Student: The target is the phosphatidylglycerol/phosphatidylinositol transfer protein from Mycosarcoma maydis.

Target sequence: WEPTPGQGWQWSSCGTGDEVVNVESIVVSPDPPVPGQNLTVRAKGTVKDEVSDGTFADVIVKLGLIRLLARRFDVCEQARESNADLQCPLSAGEYELEHTVALPREIPPGKFNVHITGENQDGSNLLCLDLSIQFGFRR

Starting minibinder: SIDEEIEELQEEFNQGPGPKQDFEDYKRRLEALADELEGEDAEGRRRFYRALFYASLGMEQIVFSLFA

Co-folded model of the target and the binder:
């Protein structure tokens, strides 16, 4: 008996505090997320130094023992491609973002673990996050 | 083999620039390869490969929403 009680969404910082981006909160709606429905993600954080071209994030996603994704994102390029409200160069400050995505109906049930790290354009640590997302039923 | 081709396609997707680029092409290529699967439990294997692909897509959508 080790299912997470109540909620299918969890996040935590795995950083040491030196990172350029310090996440304060990540909230999703609906919680738990539902395959085939829109999911709105709201995040708040503090950026300590400028983020500009060359910054990347590395993302590893696992479902149980299976690695689903191991991918590097160019942060500034991604922001341009998605027409994000926040664009590089991103100055130091406090930021909020909100984005709605449509989840595929075909997402299999299970516990998904996400590990996100990265480097700012000068090689400094960008962030470190661990996310846990439970899809499916059965509680 | 077809299974190896599907696995290579999934690796290409996992390492690519992101789903906003060529996602429909990857989906089309996956479906074409999955339709060519033959042998033992071909339908089960098709479902398995599709499930992995859509799990990856769904998680990528969520991850993208966290970047500016």
């Amino acid at each position: 008996w080790e299912p997470t009680p109540g909620q299918g969404w969890q996040w935590s910082s795995c950083g040491t505090g030196d990172e350029v981006v310090n996440v304060e909160s990540i909230v999703v709606s609906p919680d738990p997320p539902v395959p085939g429905q829109n999911l709105t993600v709201r995040a708040k954080g503090t950026v300590k130094d400028e983020v500009s071209d060359g910054t990347f994030a590395d993302v590893i996603v696992k479902l149980g023992l299976i690695r689903l994704l191991a991918r590097r994102f160019d942060v500034c390029e991604q922001a341009r491609e998605s027409n994000a409200d926040l664009q590089c160069p991103l100055s130091a400050g406090e930021y909020e973002l909100e984005h709605t995505v449509a989840l595929p109906r075909e997402i299999p049930p299970g516990k998904f673990n996400v590990h996100i790290t990265g480097e700012n354009q000068d090689g400094s640590n960008l962030l470190c996050l661990d996310l846990s997302i439970q899809f499916g039923f059965r509680r | 083999s077809i299974d190896e081709e599907i696995e290579e396609l999934q690796e290409e997707f996992n390492q690519g620039p992101g789903p906003k680029q060529d996602f429909e092409d990857y989906k089309r290529r996956l479906e074409a390869l999955a339709d060519e699967l033959e042998g033992e439990d071909a339908e089960g294997r098709r479902r398995f490969y599709r499930a992995l692909f859509y799990a990856s897509l769904g998680m990528e959508q969520i991850v993208f929403s966290l970047f500016a």

All structures and binding effects here come from computation rather than measurement.

In the first trial, is predicted binding impaired by changing the binder's glycine 16 to alanine, lysine 20 to glutamate and leucine 57 to phenylalanine?

Tutor: No, it's predicted to be preserved. In the binder's loop, Ala16 keeps the backbone hydrogen bond to target Arg71, and on helix 3, Phe57 rests against target Pro104 as leucine does. Position 20 loses only a faint contact with target Glu81. The parent sequence stays as it is.

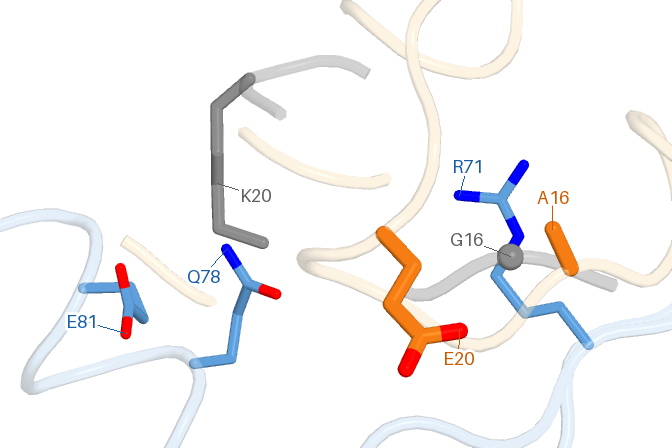
Glycine 16 to alanine and lysine 20 to glutamate, with old side chains gray, new ones orange, and target Arg71, Gln78 and Glu81 blue. Dashes in these pictures mark polar contacts in a single prediction; the description keeps to bonds found in a majority of the models.

Student: Is glycine 18 to asparagine likely to strengthen binding?

Tutor: Yes, likely, and this becomes the parent sequence. Gly18 grazes target Arg71, while Asn18 has no lasting target contact. Elsewhere, binder Asn14 gains a backbone-to-backbone hydrogen bond with target Ala70 and binder Pro19 settles against Arg71, although binder Ser56 loses its bond to the backbone of target Leu68. The benefit may be indirect, with a less flexible residue reshaping the loop.

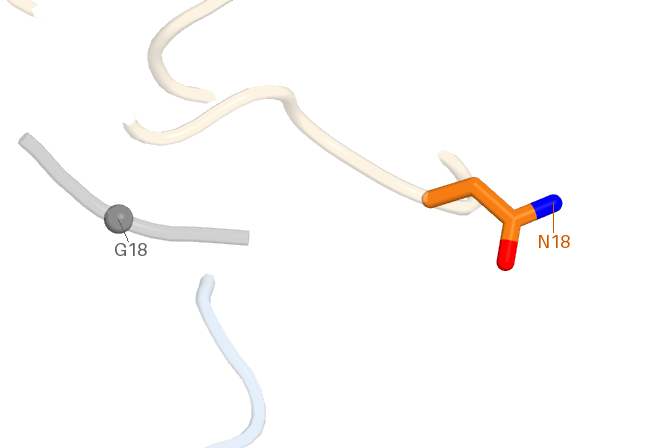
Glycine 18 to asparagine, with the old binder laid onto the new pose and no target residue near enough to draw.

Student: Can you tell me whether glutamine 21 to tyrosine, tyrosine 54 to isoleucine, glutamine 61 to tryptophan and serine 65 to tyrosine together improve or worsen binding?

Tutor: They worsen predicted binding greatly. In the parent sequence, Tyr54 lies against target Glu106 and Ser65 against target His99, while both glutamines only brush the target. Large rings at 61 and 65 may crowd the target strand carrying His99, but the variant cannot be placed reliably, so that is a guess.

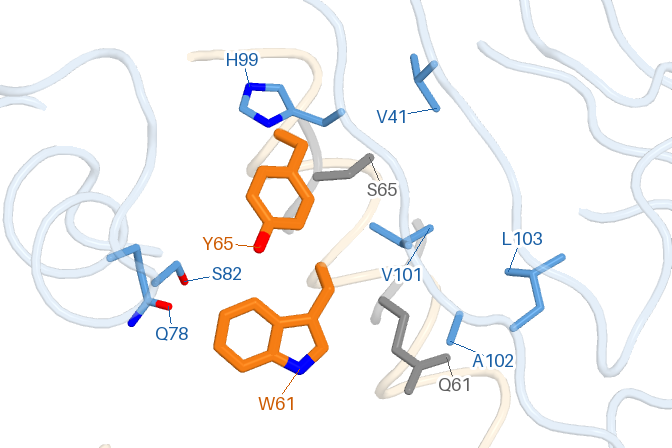
Serine 65 to tyrosine and glutamine 61 to tryptophan, with target residues including Val41, His99, Val101 and Leu103.

Student: Does changing asparagine 14 to arginine, glutamine 15 to arginine, isoleucine 62 to tyrosine and phenylalanine 64 to threonine strengthen binding?

Tutor: No, computed binding gets much weaker, with no dependable bound structure. In the parent sequence, Asn14 bonds with target Ala70, Phe64 meets target Gln78, and Ile62 nestles among target Leu39, Leu103 and Ile133. Tyrosine may be too large and polar for that hydrophobic patch, and the arginines could repel target Arg67 and Arg71.

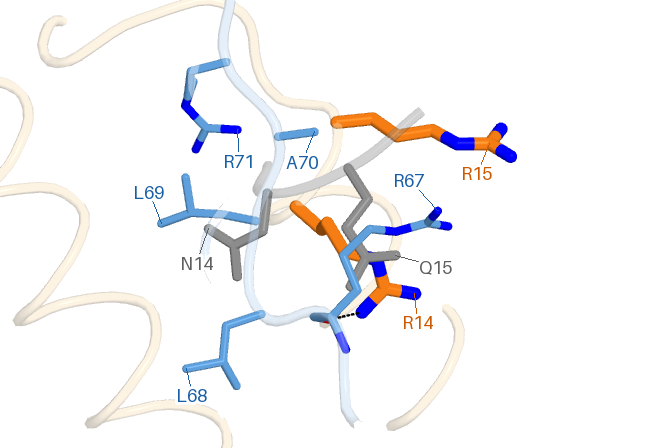
Asparagine 14 to arginine and glutamine 15 to arginine, with the target stretch from Arg67 to Arg71.

Student: Is binding impaired by isoleucine 2 to lysine, glutamine 15 to glutamate, proline 19 to phenylalanine and methionine 59 to phenylalanine?

Tutor: Yes, the prediction is that it's severely impaired. The binder's flexible Met59 fits among target Val61, Phe112 and Ile133, where a rigid ring might not. Replacing binder Pro19, which leans on target Arg71, could also matter. Without a trustworthy model of the complex, the cause stays open.

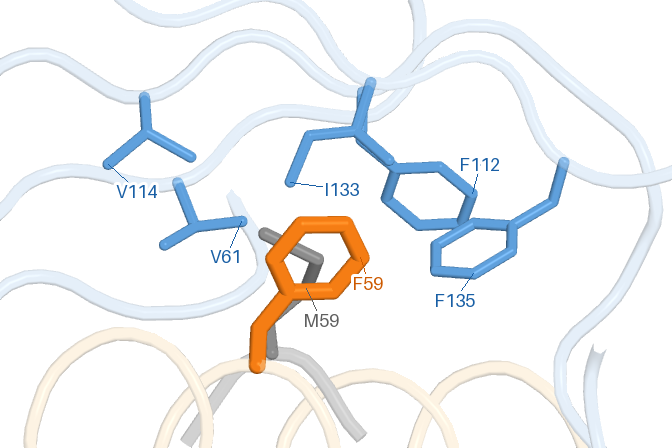
Methionine 59 to phenylalanine, with target Val61, Phe112, Val114, Ile133 and Phe135.

Student: Are glycine 16 to alanine, glutamine 21 to glutamate, leucine 57 to phenylalanine and glycine 58 to alanine likely to strengthen binding?

Tutor: Yes, the predicted gain is large, and all four enter the parent sequence. Where Gly58 only skims the target, Ala58 packs against target Pro104 and Ile107. Ala16 makes a backbone hydrogen bond to target Arg71, Phe57 stays on Pro104, and Glu21 has no stable contact. Nearby bonds rearrange, with binder Gln15 replacing Asn14 as the partner of target Ala70.

The substitutions at 16 and 57 are also part of the neutral first trial, so Ala58 is a plausible contributor: its methyl group can fill a small gap, and alanine favors a helix more than glycine does. This trial doesn't isolate it, though.

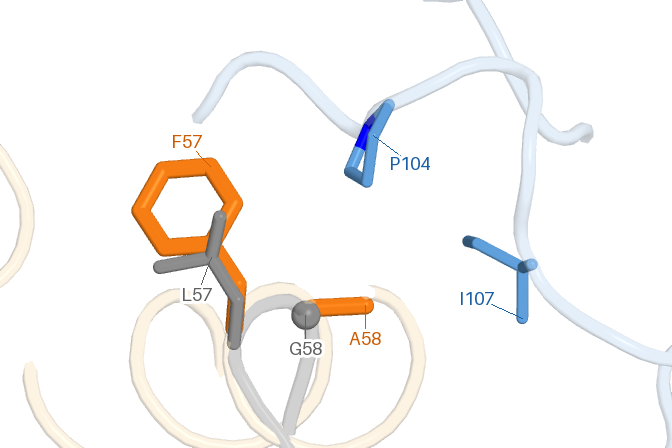
Glycine 58 to alanine and leucine 57 to phenylalanine, with target Pro104 and Ile107.

Student: Can you tell me whether asparagine 18 to arginine, tyrosine 26 to threonine and phenylalanine 48 to arginine improve or worsen binding?

Tutor: They are expected to worsen it sharply, and no convincing complex emerges. Binder Phe48 covers target Ile66, a hydrophobic partner poorly suited to a charged arginine. Asn18 hardly reaches target Glu81, and Tyr26 has no regular target contact, though replacing it might disturb the binder's own fold.

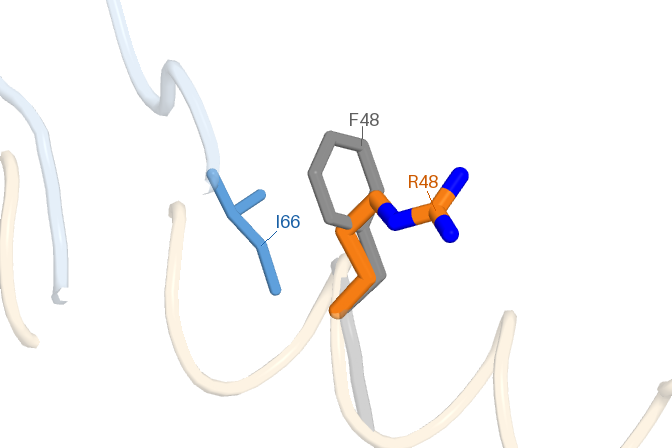
Phenylalanine 48 to arginine beside target Ile66, with the old binder laid onto the new pose.

Student: Do isoleucine 2 to threonine, aspartate 25 to glutamate and glutamate 60 to leucine strengthen binding to the target?

Tutor: Yes, they slightly strengthen modelled binding, and they join the parent sequence. Positions 2 and 25 make no steady target contact before or after. Position 60 trades a salt bridge with target Arg71 for packing against target Leu69. Further along helix 3, Leu66 reaches target Ile26 and Phe67 shifts from target Val59 to Ile116, while binder Val63 leaves target Phe73. The new hydrophobic packing may just outweigh the losses.

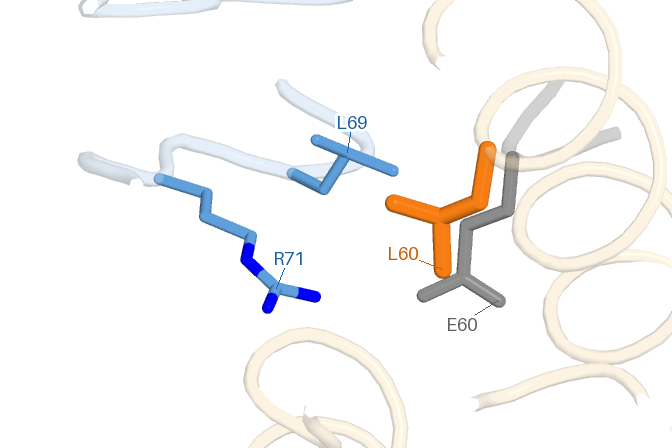
Glutamate 60 to leucine, with target Leu69 and Arg71.

Student: Is binding impaired by asparagine 14 to leucine, proline 17 to tyrosine, serine 65 to glutamine and phenylalanine 67 to glutamine?

Tutor: Yes, heavily in the prediction, which leaves the binder's placement uncertain. Binder Phe67 sits among target Ala57, Phe73, Val75 and Ile116, an oily setting for a polar glutamine. Leucine also cannot reproduce the hydrogen bond from the binder's Asn14 side chain to the backbone of target Leu68. Either loss could contribute, whereas Pro17 and Ser65 have only light contacts to lose.

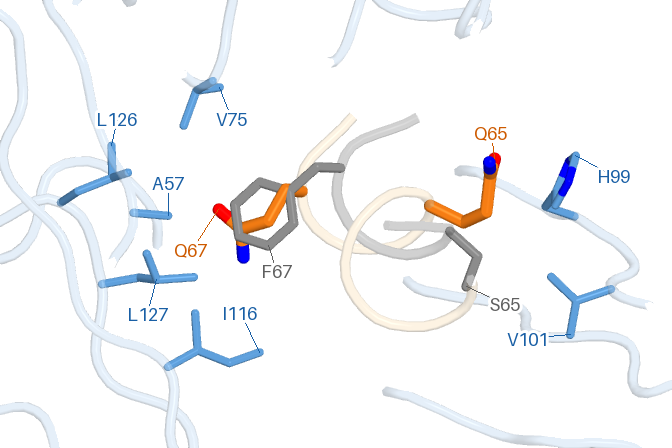
Phenylalanine 67 to glutamine and serine 65 to glutamine, with target residues including Ala57, Val75, His99 and Ile116.

Student: Are alanine 55 to threonine, methionine 59 to valine and leucine 60 to tyrosine likely to strengthen binding?

Tutor: No, they probably weaken it a great deal. Met59 reaches target Val61, Phe112, Ile133 and Phe135, but the shorter valine keeps only Val61. Thr55 retains Phe112 and exchanges target Leu68 and Pro108 for Ile107. Tyr60 adds contacts with target Arg71 and Phe73, including a hydrogen bond to the arginine, yet these apparently don't compensate. Valine and threonine also branch close to the backbone, which may destabilize helix 3.

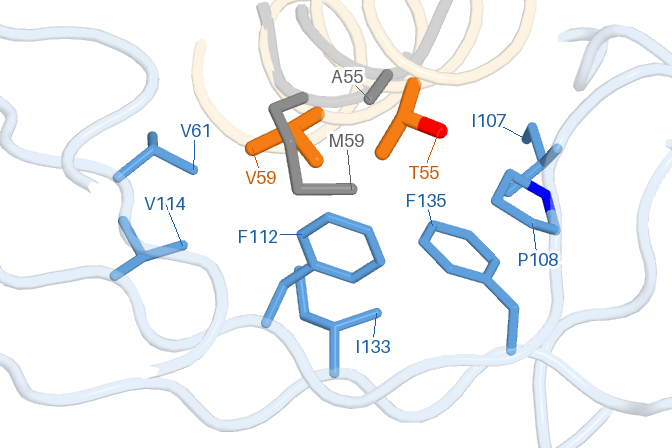
Methionine 59 to valine and alanine 55 to threonine, with target residues including Val61, Ile107, Pro108 and Phe112.

Student: Can you tell me whether alanine 16 to aspartate alone improves or worsens binding?

Tutor: It makes predicted binding far worse. Ala16 bonds to target Arg71 through its backbone, so a negative side chain need not help, even with an arginine nearby. Aspartate's charge or size may upset a loop shape that glycine and alanine allow, but there is no reliable bound structure to confirm it.

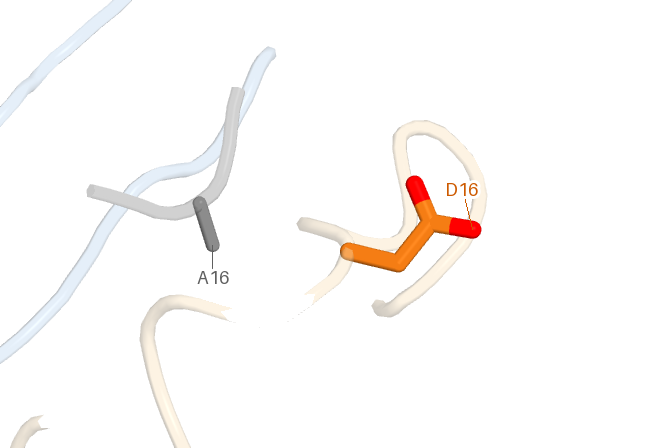
Alanine 16 to aspartate, with the old binder laid onto the new pose and no target residue close enough to show.

Student: Do asparagine 18 to arginine, glutamate 21 to glutamine, alanine 58 to glycine and leucine 60 to alanine strengthen binding?

Tutor: No, binding is computed to be much weaker. Gly58 gives up the close fit against target Pro104 and Ile107, and Ala60 no longer reaches target Leu69. Arg18 meets target Phe73 but brings a positive charge close to target Arg71. Both lost packing and repulsion are plausible causes, and this trial cannot separate them.

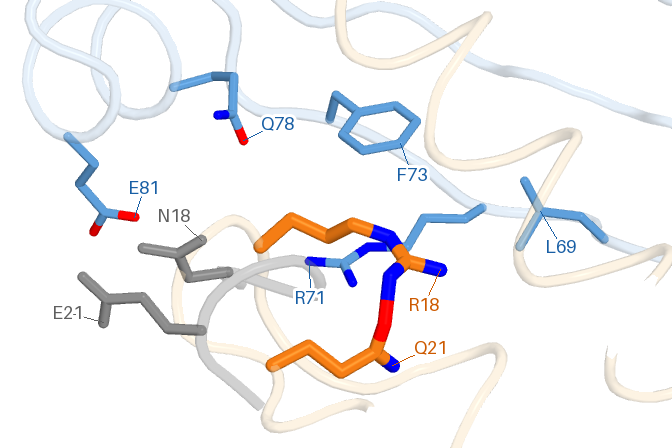
Asparagine 18 to arginine and glutamate 21 to glutamine, with target Leu69, Arg71, Phe73, Gln78 and Glu81.

Student: Is binding impaired by glutamine 15 to tryptophan, alanine 16 to tryptophan, serine 56 to isoleucine and isoleucine 62 to methionine?

Tutor: Yes, a large loss is predicted, with no clear binding arrangement. In the parent sequence, Gln15 and Ala16 hydrogen-bond to target Ala70 and Arg71, and adjacent tryptophans may be too bulky there. Ser56 only grazes target Leu68 and Leu69, while Met62 would remain hydrophobic but change shape. Their share of the loss is unknown.

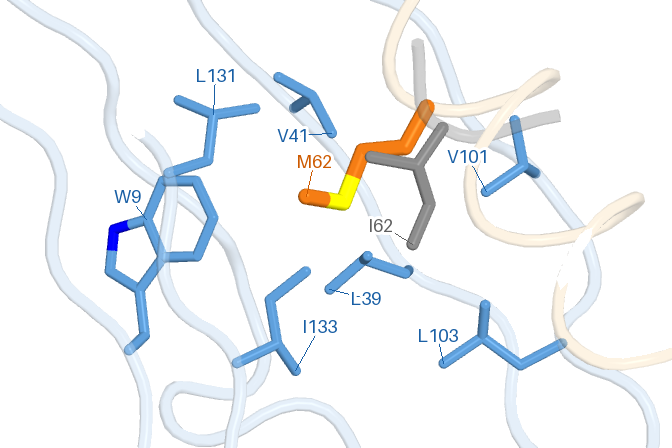
Isoleucine 62 to methionine, with target residues including Trp9, Leu39, Leu103 and Ile133.

Student: Are alanine 16 to aspartate, tyrosine 54 to arginine and methionine 59 to histidine likely to strengthen binding?

Tutor: No, they probably weaken it greatly. Asp16 forms a salt bridge with target Arg67, but the backbone bond to target Arg71 goes, as does binder Asn14's hold on that strand. Arg54 loses contact with target Glu106 despite their opposite charges, and His59 puts a polar ring among hydrophobic residues, swapping target Ile133 for Val114. Since Asp16 is damaging alone, the other substitutions can't be judged separately.

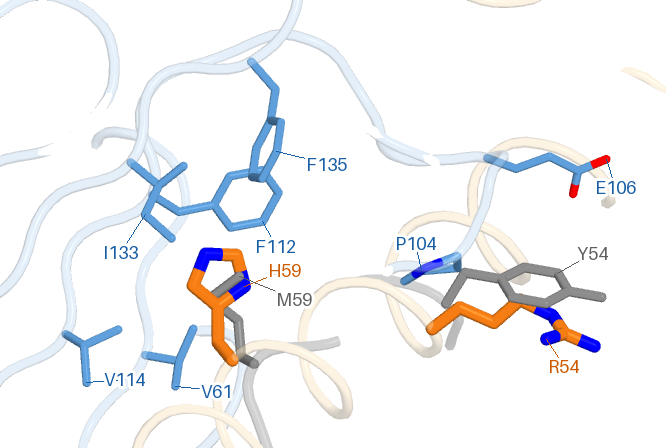
Methionine 59 to histidine and tyrosine 54 to arginine, with target residues including Val61, Pro104, Glu106 and Phe112.

Student: Which design comes out best overall?

Tutor: The parent sequence from the eighth trial, which is predicted to bind far better than the start. It carries Thr2, Ala16, Asn18, Glu21, Glu25, Phe57, Ala58 and Leu60.

Final sequence: STDEEIEELQEEFNQAPNPKEDFEEYKRRLEALADELEGEDAEGRRRFYRALFYASFAMLQIVFSLFA

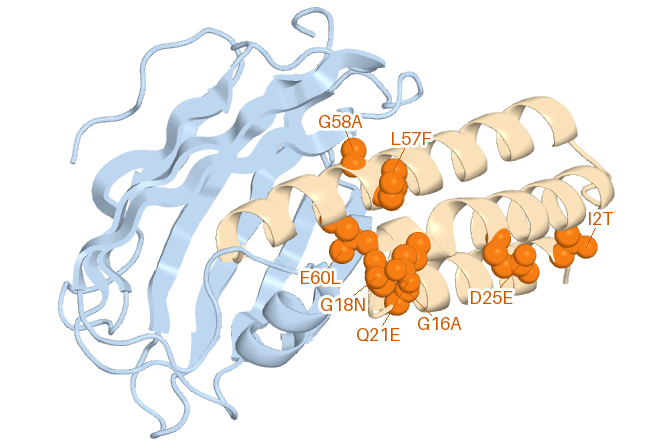
The whole final complex, with the target pale blue, the binder pale orange and side chains that differ from the start as orange spheres.

Student: What does this target want from a binder?

Tutor: The predictions favor a hydrophobic face on binder helix 3. It has a long, flexible Met59 reaching target Val61 and Phe112, Ile62 against target Leu39 and Leu103, and aromatic Phe64 and Phe67 around target Phe73. Alanines at binder positions 55 and 58 suit the target loop from Pro104 to Pro108, while binder Phe48 and Leu60 cover target Ile66 and Leu69.

They also favor hydrogen bonds from binder Asn14, Gln15 and a small residue at 16 to the target strand from Leu68 to Arg71, with binder Asn18 apparently helping indirectly. The clearest thing to avoid is aspartate at 16. Less certainly, because the substitutions come in groups, the predictions disfavor bulky or positive residues near target Arg71, polar replacements at binder positions 48, 62 and 67, large rings at 61 and 65, and a shorter or more rigid side chain at 59.